# Fitting a minibinder to the helix and strands of a histidine kinase

An exposed protein surface poses an awkward chemical problem. Its hydrocarbon side chains are favorable to bury, but the charged groups among them pay a price for losing water unless they find new partners. This site, on a gammaproteobacterial histidine kinase, offered both kinds: a helix bearing leucines, isoleucine and methionine among charged residues, with strands and loops alongside.

The target sequence: MTKVVLYDWQPGFNKVALNRLLRNQANYSLASAKQAVDSLLEGKSLEIVVDSAYRPKAFLNDAISLGAVGKIITREQNEQLAEIRTLVAKMLETEAARLSQVKEIELV

The starting 85-residue minibinder: SLSDSEIEEKIRELSNKALAAGVFEELYEILKEAAAISDFGPPPEEREKFVKERKEKYKDYPEIQEVLDLIEEIFERGKKAYELQ

This is the structural model for those sequences.
Amino acid sequence: MTKVVLYDWQPGFNKVALNRLLRNQANYSLASAKQAVDSLLEGKSLEIVVDSAYRPKAFLNDAISLGAVGKIITREQNEQLAEIRTLVAKMLETEAARLSQVKEIELV
Amino acid sequence: SLSDSEIEEKIRELSNKALAAGVFEELYEILKEAAAISDFGPPPEEREKFVKERKEKYKDYPEIQEVLDLIEEIFERGKKAYELQ
């Protein structure tokens, strides 16, 4: 599954047209599209799922014409992004478990 | 201090910024190495060395500096447990 990442915008950015593009080409609801555009304006990145490889490139080109800045991510990069989420969750769990284990030993 | 969900969200955003900056593979490898260190559980000195060496190696890459700061914060949680009196 190929993703488009939008991570910035330039002067003249057309937020109304990007809202429409998200709804028409990426299956966003009206509410989801508004939240996505607002997030981009606040400096957050948008990860946009598109169903075909050629649609992601066309989508990106349209978004760029509206003043967005973005990139297509490969399937491998998308899998690595998912793995990063797992790695971070595991690190947090492991370090928390160290504290709990020490406290449990002291009580016994 | 940052919650688990705040750390997770910040790393997700930094991963996307690293993709844009062309340093995603470096960030990914660092996180894999950090997770392996967390799982192994070496003394605090080895964790500090890991972070310090990579902060120097990637000094010109802000996205990597920020993720190393977050890794350091995660390691600090385990360090406090290890340093309990």

All structures and binding effects described here were computed, and none was measured.

In the starting model, the binder's first helix reached from the target's helix to its strands, while the second and fourth lay against the target stretch from Q77 to V102. Each mutant was built on, and compared with, the best design so far, called the working design.

## L19E + D39E + I74K

Applied to the starting design, L19E + D39E + I74K was predicted to disfavor binding heavily. The mutant could not be placed reliably on the target. The binder's L19 had rested against target I73, Q77 and L81, and its I74 against M91, L92 and E95, whereas D39 was peripheral. Putting charges into two largely hydrophobic contacts was the likely problem, though no mutation was tested alone.

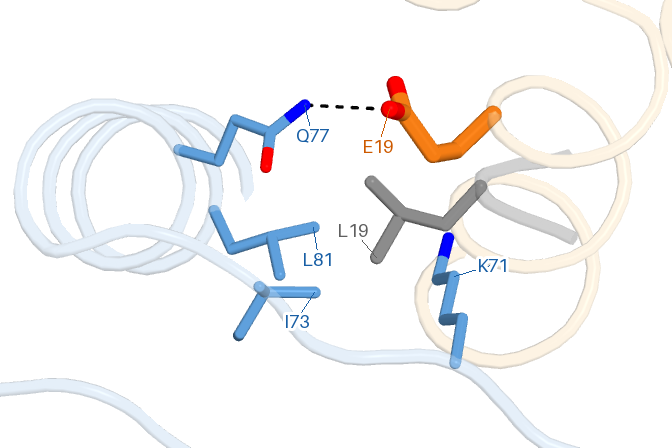
L19E beside target K71, I73, Q77 and L81, with the old side chain gray, the new one orange and target residues blue. Each close-up shows one of several predicted models, with close polar atoms joined by dashes; the discussion ignores those that don't recur across predictions.

## E13D

Swapping in E13D left the binder about equally good in the prediction. The shorter acid stayed against target K44 and added hydrogen bonds to the side chain and backbone of S45. Elsewhere, binder L19 and F24 lost touch with target I73 and Q77, respectively, perhaps offsetting the gains. The mutation was set aside.

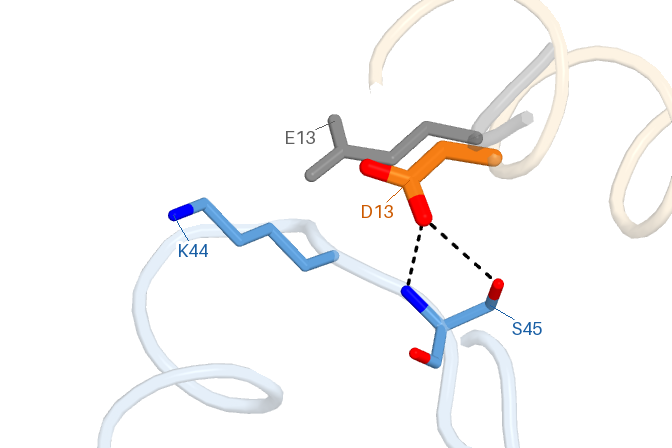
E13D with target K44 and S45.

## A20G + G78S

When A20G + G78S was introduced, predicted binding improved, and this became the working design. The binder's new S78 hydrogen-bonded to target E95 and lay against R98, where glycine had offered almost nothing. At binder position 20, losing the methyl group loosened the contact with target Y7, while nearby binder K17 gained a hydrogen bond to the target's G43 backbone. The serine is an appealing explanation, but either mutation could have contributed.

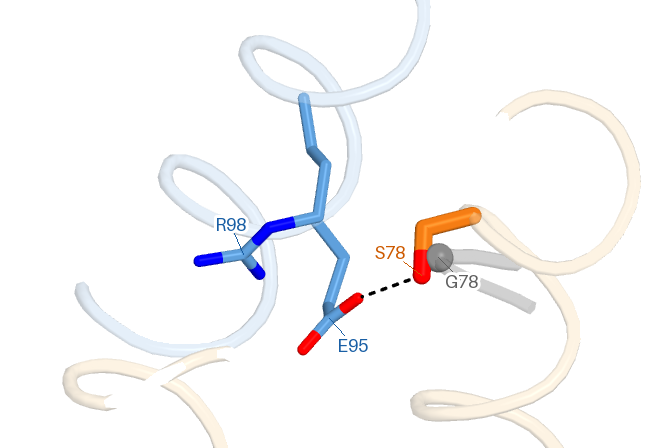
G78S with target E95 and R98.

## D4N

With D4N, modelled binding was essentially untouched. Aspartate and asparagine both leaned against target L92, suggesting that this contact had little use for the charge. The working design kept D4.

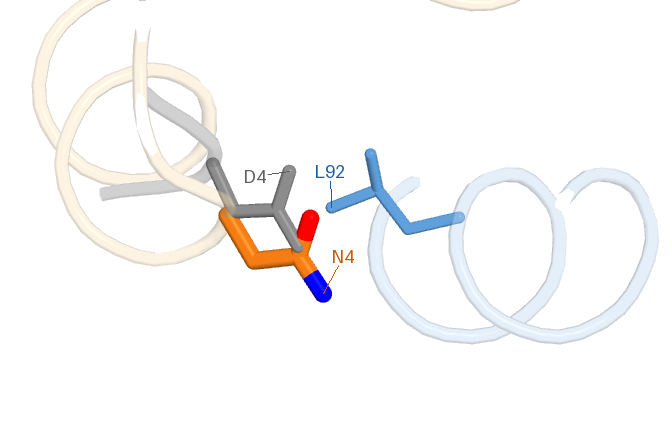
D4N with target L92.

## N16R + G20F + R47H

The takeaway for N16R + G20F + R47H was that predicted binding deteriorated, so the set was dropped. Binder R16 formed a salt bridge with target E47, but binder R12 lost its own bridge to that residue. F20 filled space against target V5 and Y7, while binder E13 pulled back from the K44–S45 loop. Binder H47 also gave up arginine's salt bridge to target E95. The bulkier residues may have disturbed an already well-fitted polar network.

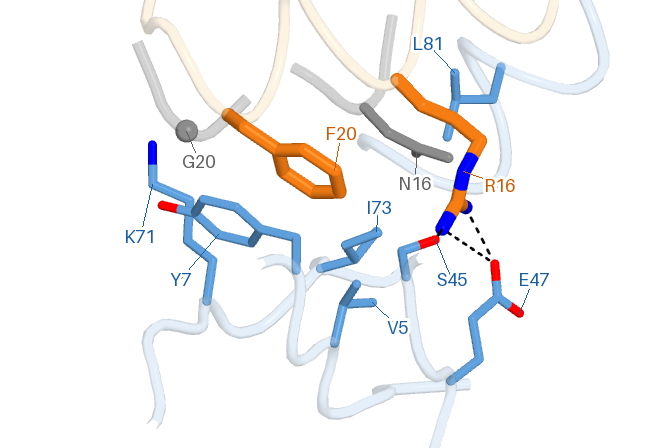
N16R and G20F among target residues including V5, Y7, S45 and E47.

## L31M + L84N

On the working design, L31M + L84N was computed to be binding-neutral and was not kept. Methionine preserved the binder's hydrophobic contact with target I84. Near the binder's C-terminus, N84 let go of target V102 and only grazed E106, with no evident overall cost.

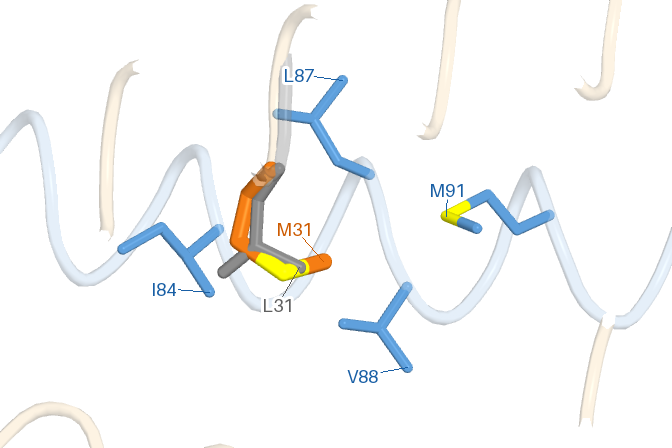
L31M with target I84, L87, V88 and M91.

## A81E

Substituting A81E gave an equally good binder in the model, and alanine stayed. The glutamate retained contact with target R98 and V102 and added a salt bridge to R98, although binder Y82 lost touch with that arginine. Exposed ion pairs often gain little, because water already solvates both partners well.

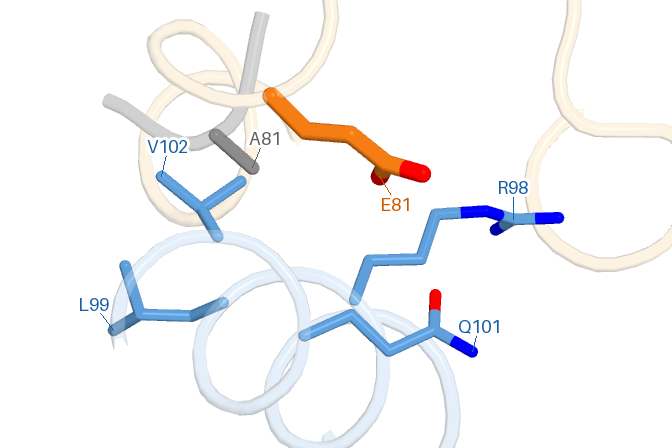
A81E with target R98, L99, Q101 and V102.

## E13Q + F75M

Once E13Q + F75M was introduced, expected binding stayed about the same. Binder Q13 reproduced the hydrogen bonds that glutamate now made to target S45, so these apparently needed no negative charge. Binder position 75 only brushed the target with either side chain. Neither mutation was retained.

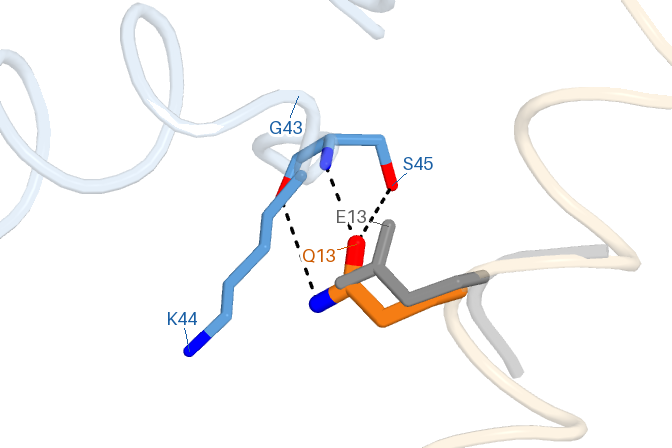
E13Q with target G43, K44 and S45.

## F24E + A34S + R77L

With F24E + A34S + R77L, binding was predicted to be compromised, and the mutant was discarded. The binder's F24 ring had covered target Q77, Q80, L81 and I84; glutamate managed only a hydrogen bond to Q77. Binder S34 kept alanine's contact with target M91, and binder L77 settled against E95. Losing the aromatic cover was the most plausible cause, though it was not isolated.

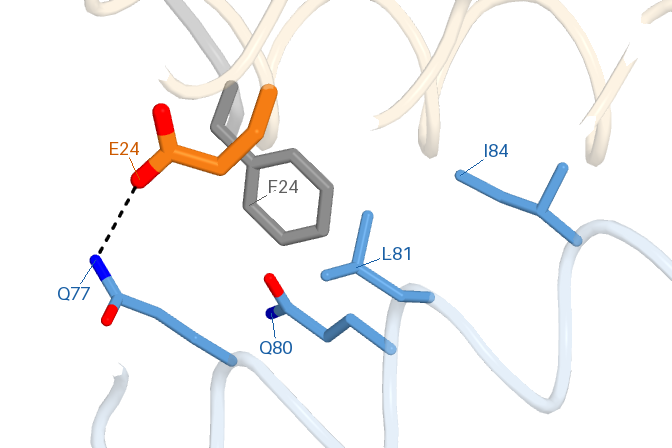
F24E with target Q77, Q80, L81 and I84.

## E13D on the A20G + G78S background

The takeaway for E13D this time was that predicted binding improved, and it joined the working design. Aspartate preserved the hydrogen bonds to target S45 and the contact with K44, while binder L19 lost touch with target I73. These contacts do not explain the gain. A shorter side chain may sacrifice less freedom on binding, but the earlier neutral result suggests that any benefit depended on the background.

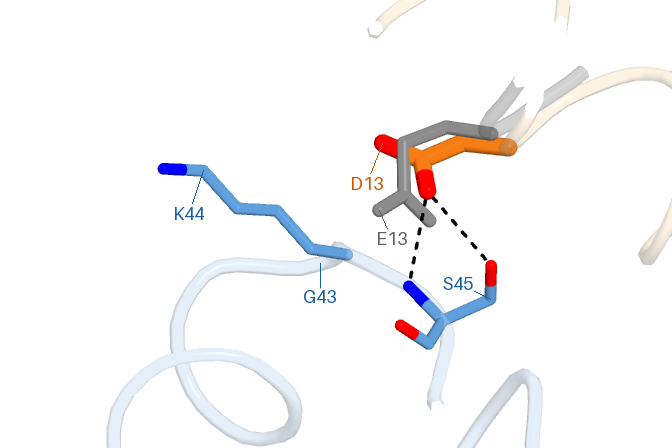
E13D with target G43, K44 and S45.

## R47M + I74M

Applied next, R47M + I74M came out binding-neutral in the model and was not adopted. Binder M74 maintained the hydrophobic contact with target M91 and L92 and also reached E95. Binder M47 lost the salt bridge to target E95, but also removed a positive charge from beside target R98, so attraction and repulsion may have roughly cancelled.

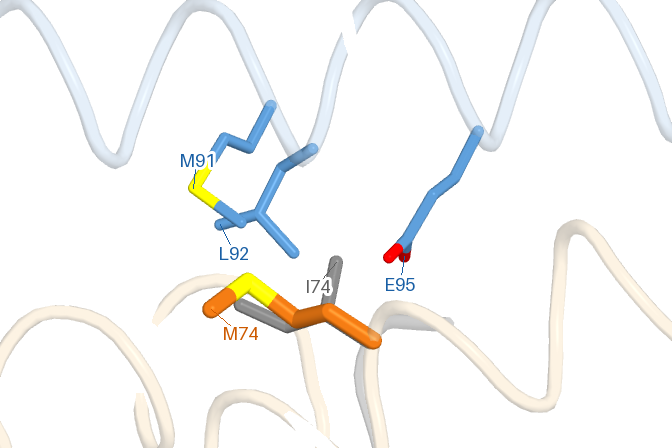
I74M with target M91, L92 and E95.

## G20S + A36K + S78G

Swapping in G20S + A36K + S78G left a much weaker predicted binder, and the working design stood. Binder G78 forfeited serine's hydrogen bond to target E95 and its contact with R98. Binder S20 touched target Y7, and position 36 had no lasting target contact before or after. This again pointed to positions 20 and 78, without separating them or excluding an indirect effect of the lysine.

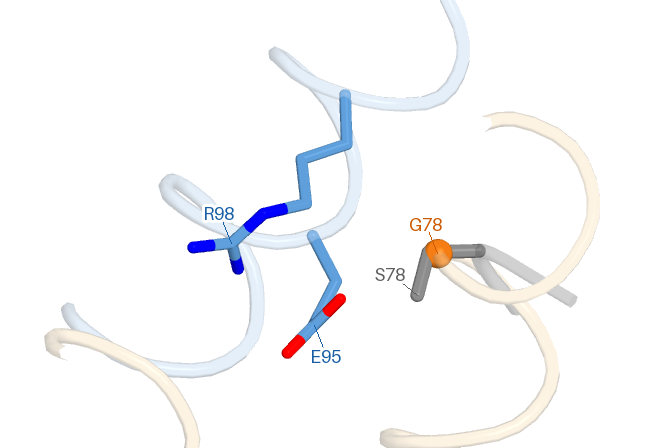
S78G with target E95 and R98.

## E8N + S38A + L84R

When E8N + S38A + L84R was introduced, computed binding hardly moved. Binder A38 lost the hydroxyl's hydrogen bond to target E95 but kept its M91 contact and its backbone hydrogen bond with R98. Binder N8 shifted from target L92 to R85 and V88, and binder R84 paired with target E106. Gains may have balanced losses, and the set was left behind.

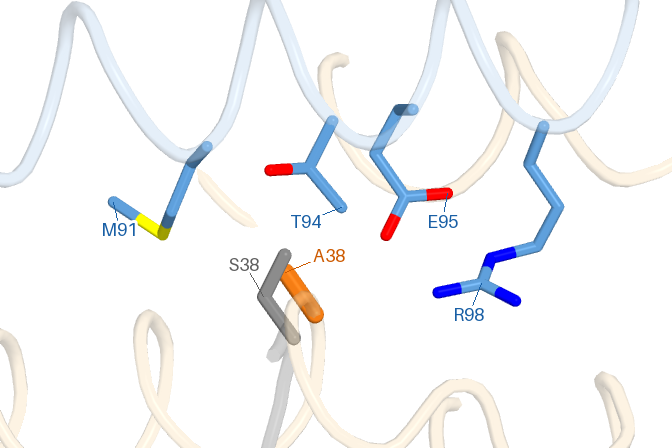
S38A with target M91, T94, E95 and R98.

## F40L + R47E

With F40L + R47E, binding was probably unaffected, according to the prediction. Binder position 40 remained at the fringe of target R98. Reversing the charge at binder position 47 turned a salt bridge with target E95 into a like-charge encounter, while binder D39 gained a bridge to target K90. The original bridge again looked dispensable, though the working design kept R47.

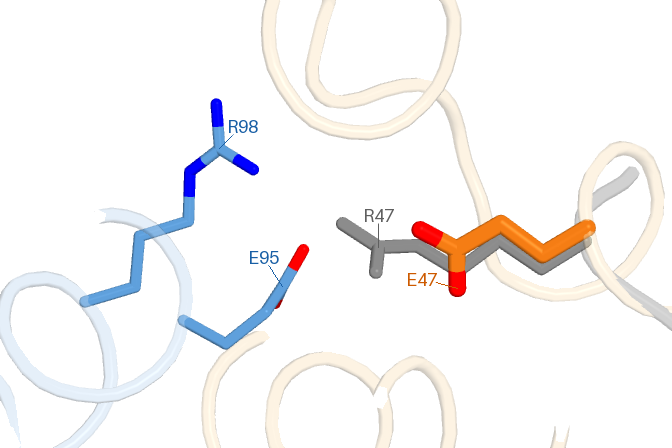
R47E with target E95 and R98.

## A36P

The takeaway for A36P was that modelled binding held steady. Neither residue engaged the target persistently. Proline can distort a helix, and binder K32 did lose contact with target L87, but without an apparent penalty. Alanine was retained.

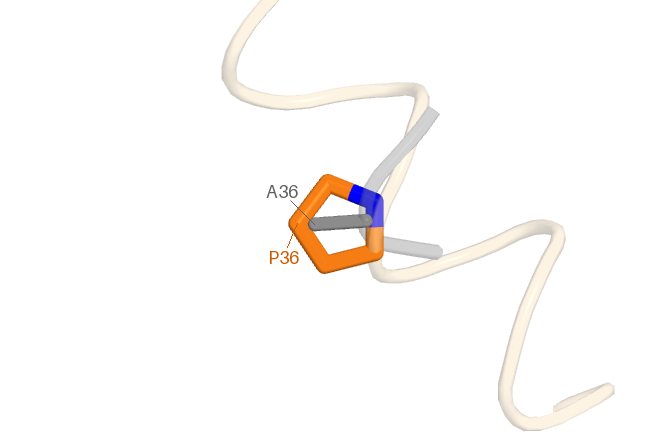
A36P, with no target residue close enough to be drawn.

## E8D + L19I + E66K

Applied to the working design, E8D + L19I + E66K was predicted to favor binding and was carried forward. Binder D8 traded a contact with target L92 for a salt bridge to R85, a more natural partner for an acid. Binder I19 preserved leucine's contacts with target Q77 and L81 and its backbone hydrogen bond to K71, while binder R12 newly engaged L81. K66 stayed clear of the target. The credit belongs to the set as a whole.

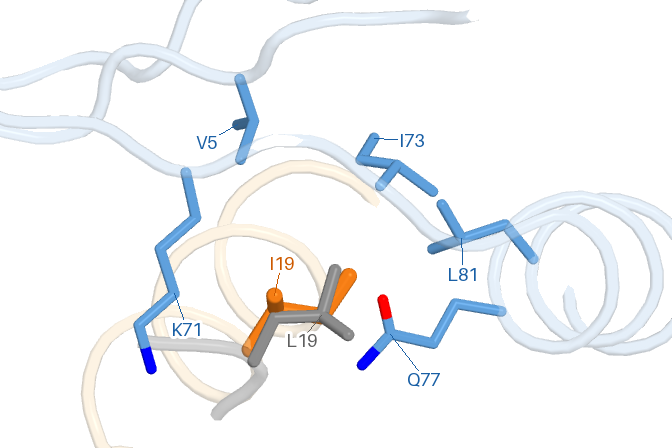
L19I with target V5, K71, I73, Q77 and L81.

## The resulting design

The best design overall carried E8D + E13D + L19I + A20G + E66K + G78S. It was predicted to bind far better than the start, with a confidently modelled interface.

Its sequence: SLSDSEIDEKIRDLSNKAIGAGVFEELYEILKEAAAISDFGPPPEEREKFVKERKEKYKDYPEIQKVLDLIEEIFERSKKAYELQ

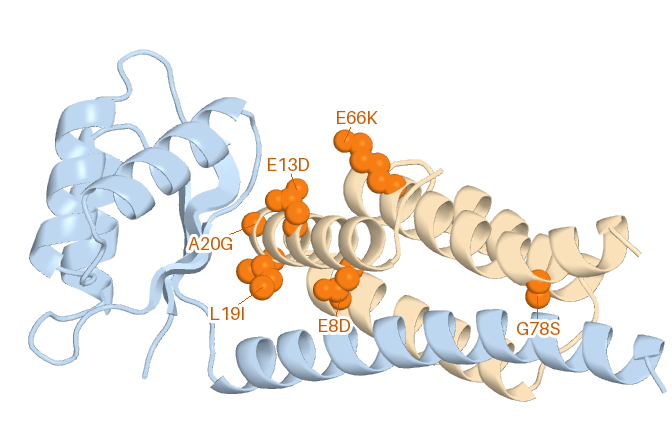
The final complex, with the target pale blue, the binder pale orange and side chains that differ from the start as orange spheres.

## What this target wants

The predictions favor hydrophobic cover along the target's helix. Binder positions 19 and 24 covered target L81, with leucine or isoleucine at 19 and phenylalanine at 24. Leucine or methionine suited binder position 31 against target I84, and isoleucine or methionine suited 74 against M91 and L92. Binder I11, Y28 and A35 extended this surface but were never varied. Charges at 19, 24 and 74 are best avoided, although they appeared only in combined mutants.

Around that surface, the predictions favor compact polar side chains with nearby partners: binder D8 at target R85, D13 at S45, N16 at S45 and E47, and S78 at E95. Serine at 78 was favored together with glycine at 20, and both mutants that enlarged that glycine fared worse, albeit alongside other mutations.

Binder positions 4, 47, 81 and 84 were more forgiving, and extra salt bridges from 81 or 84 brought no predicted gain. The models favor keeping the hydrophobic contacts intact, leaving room beside the target's strands, and placing short polar groups where they can reach a partner.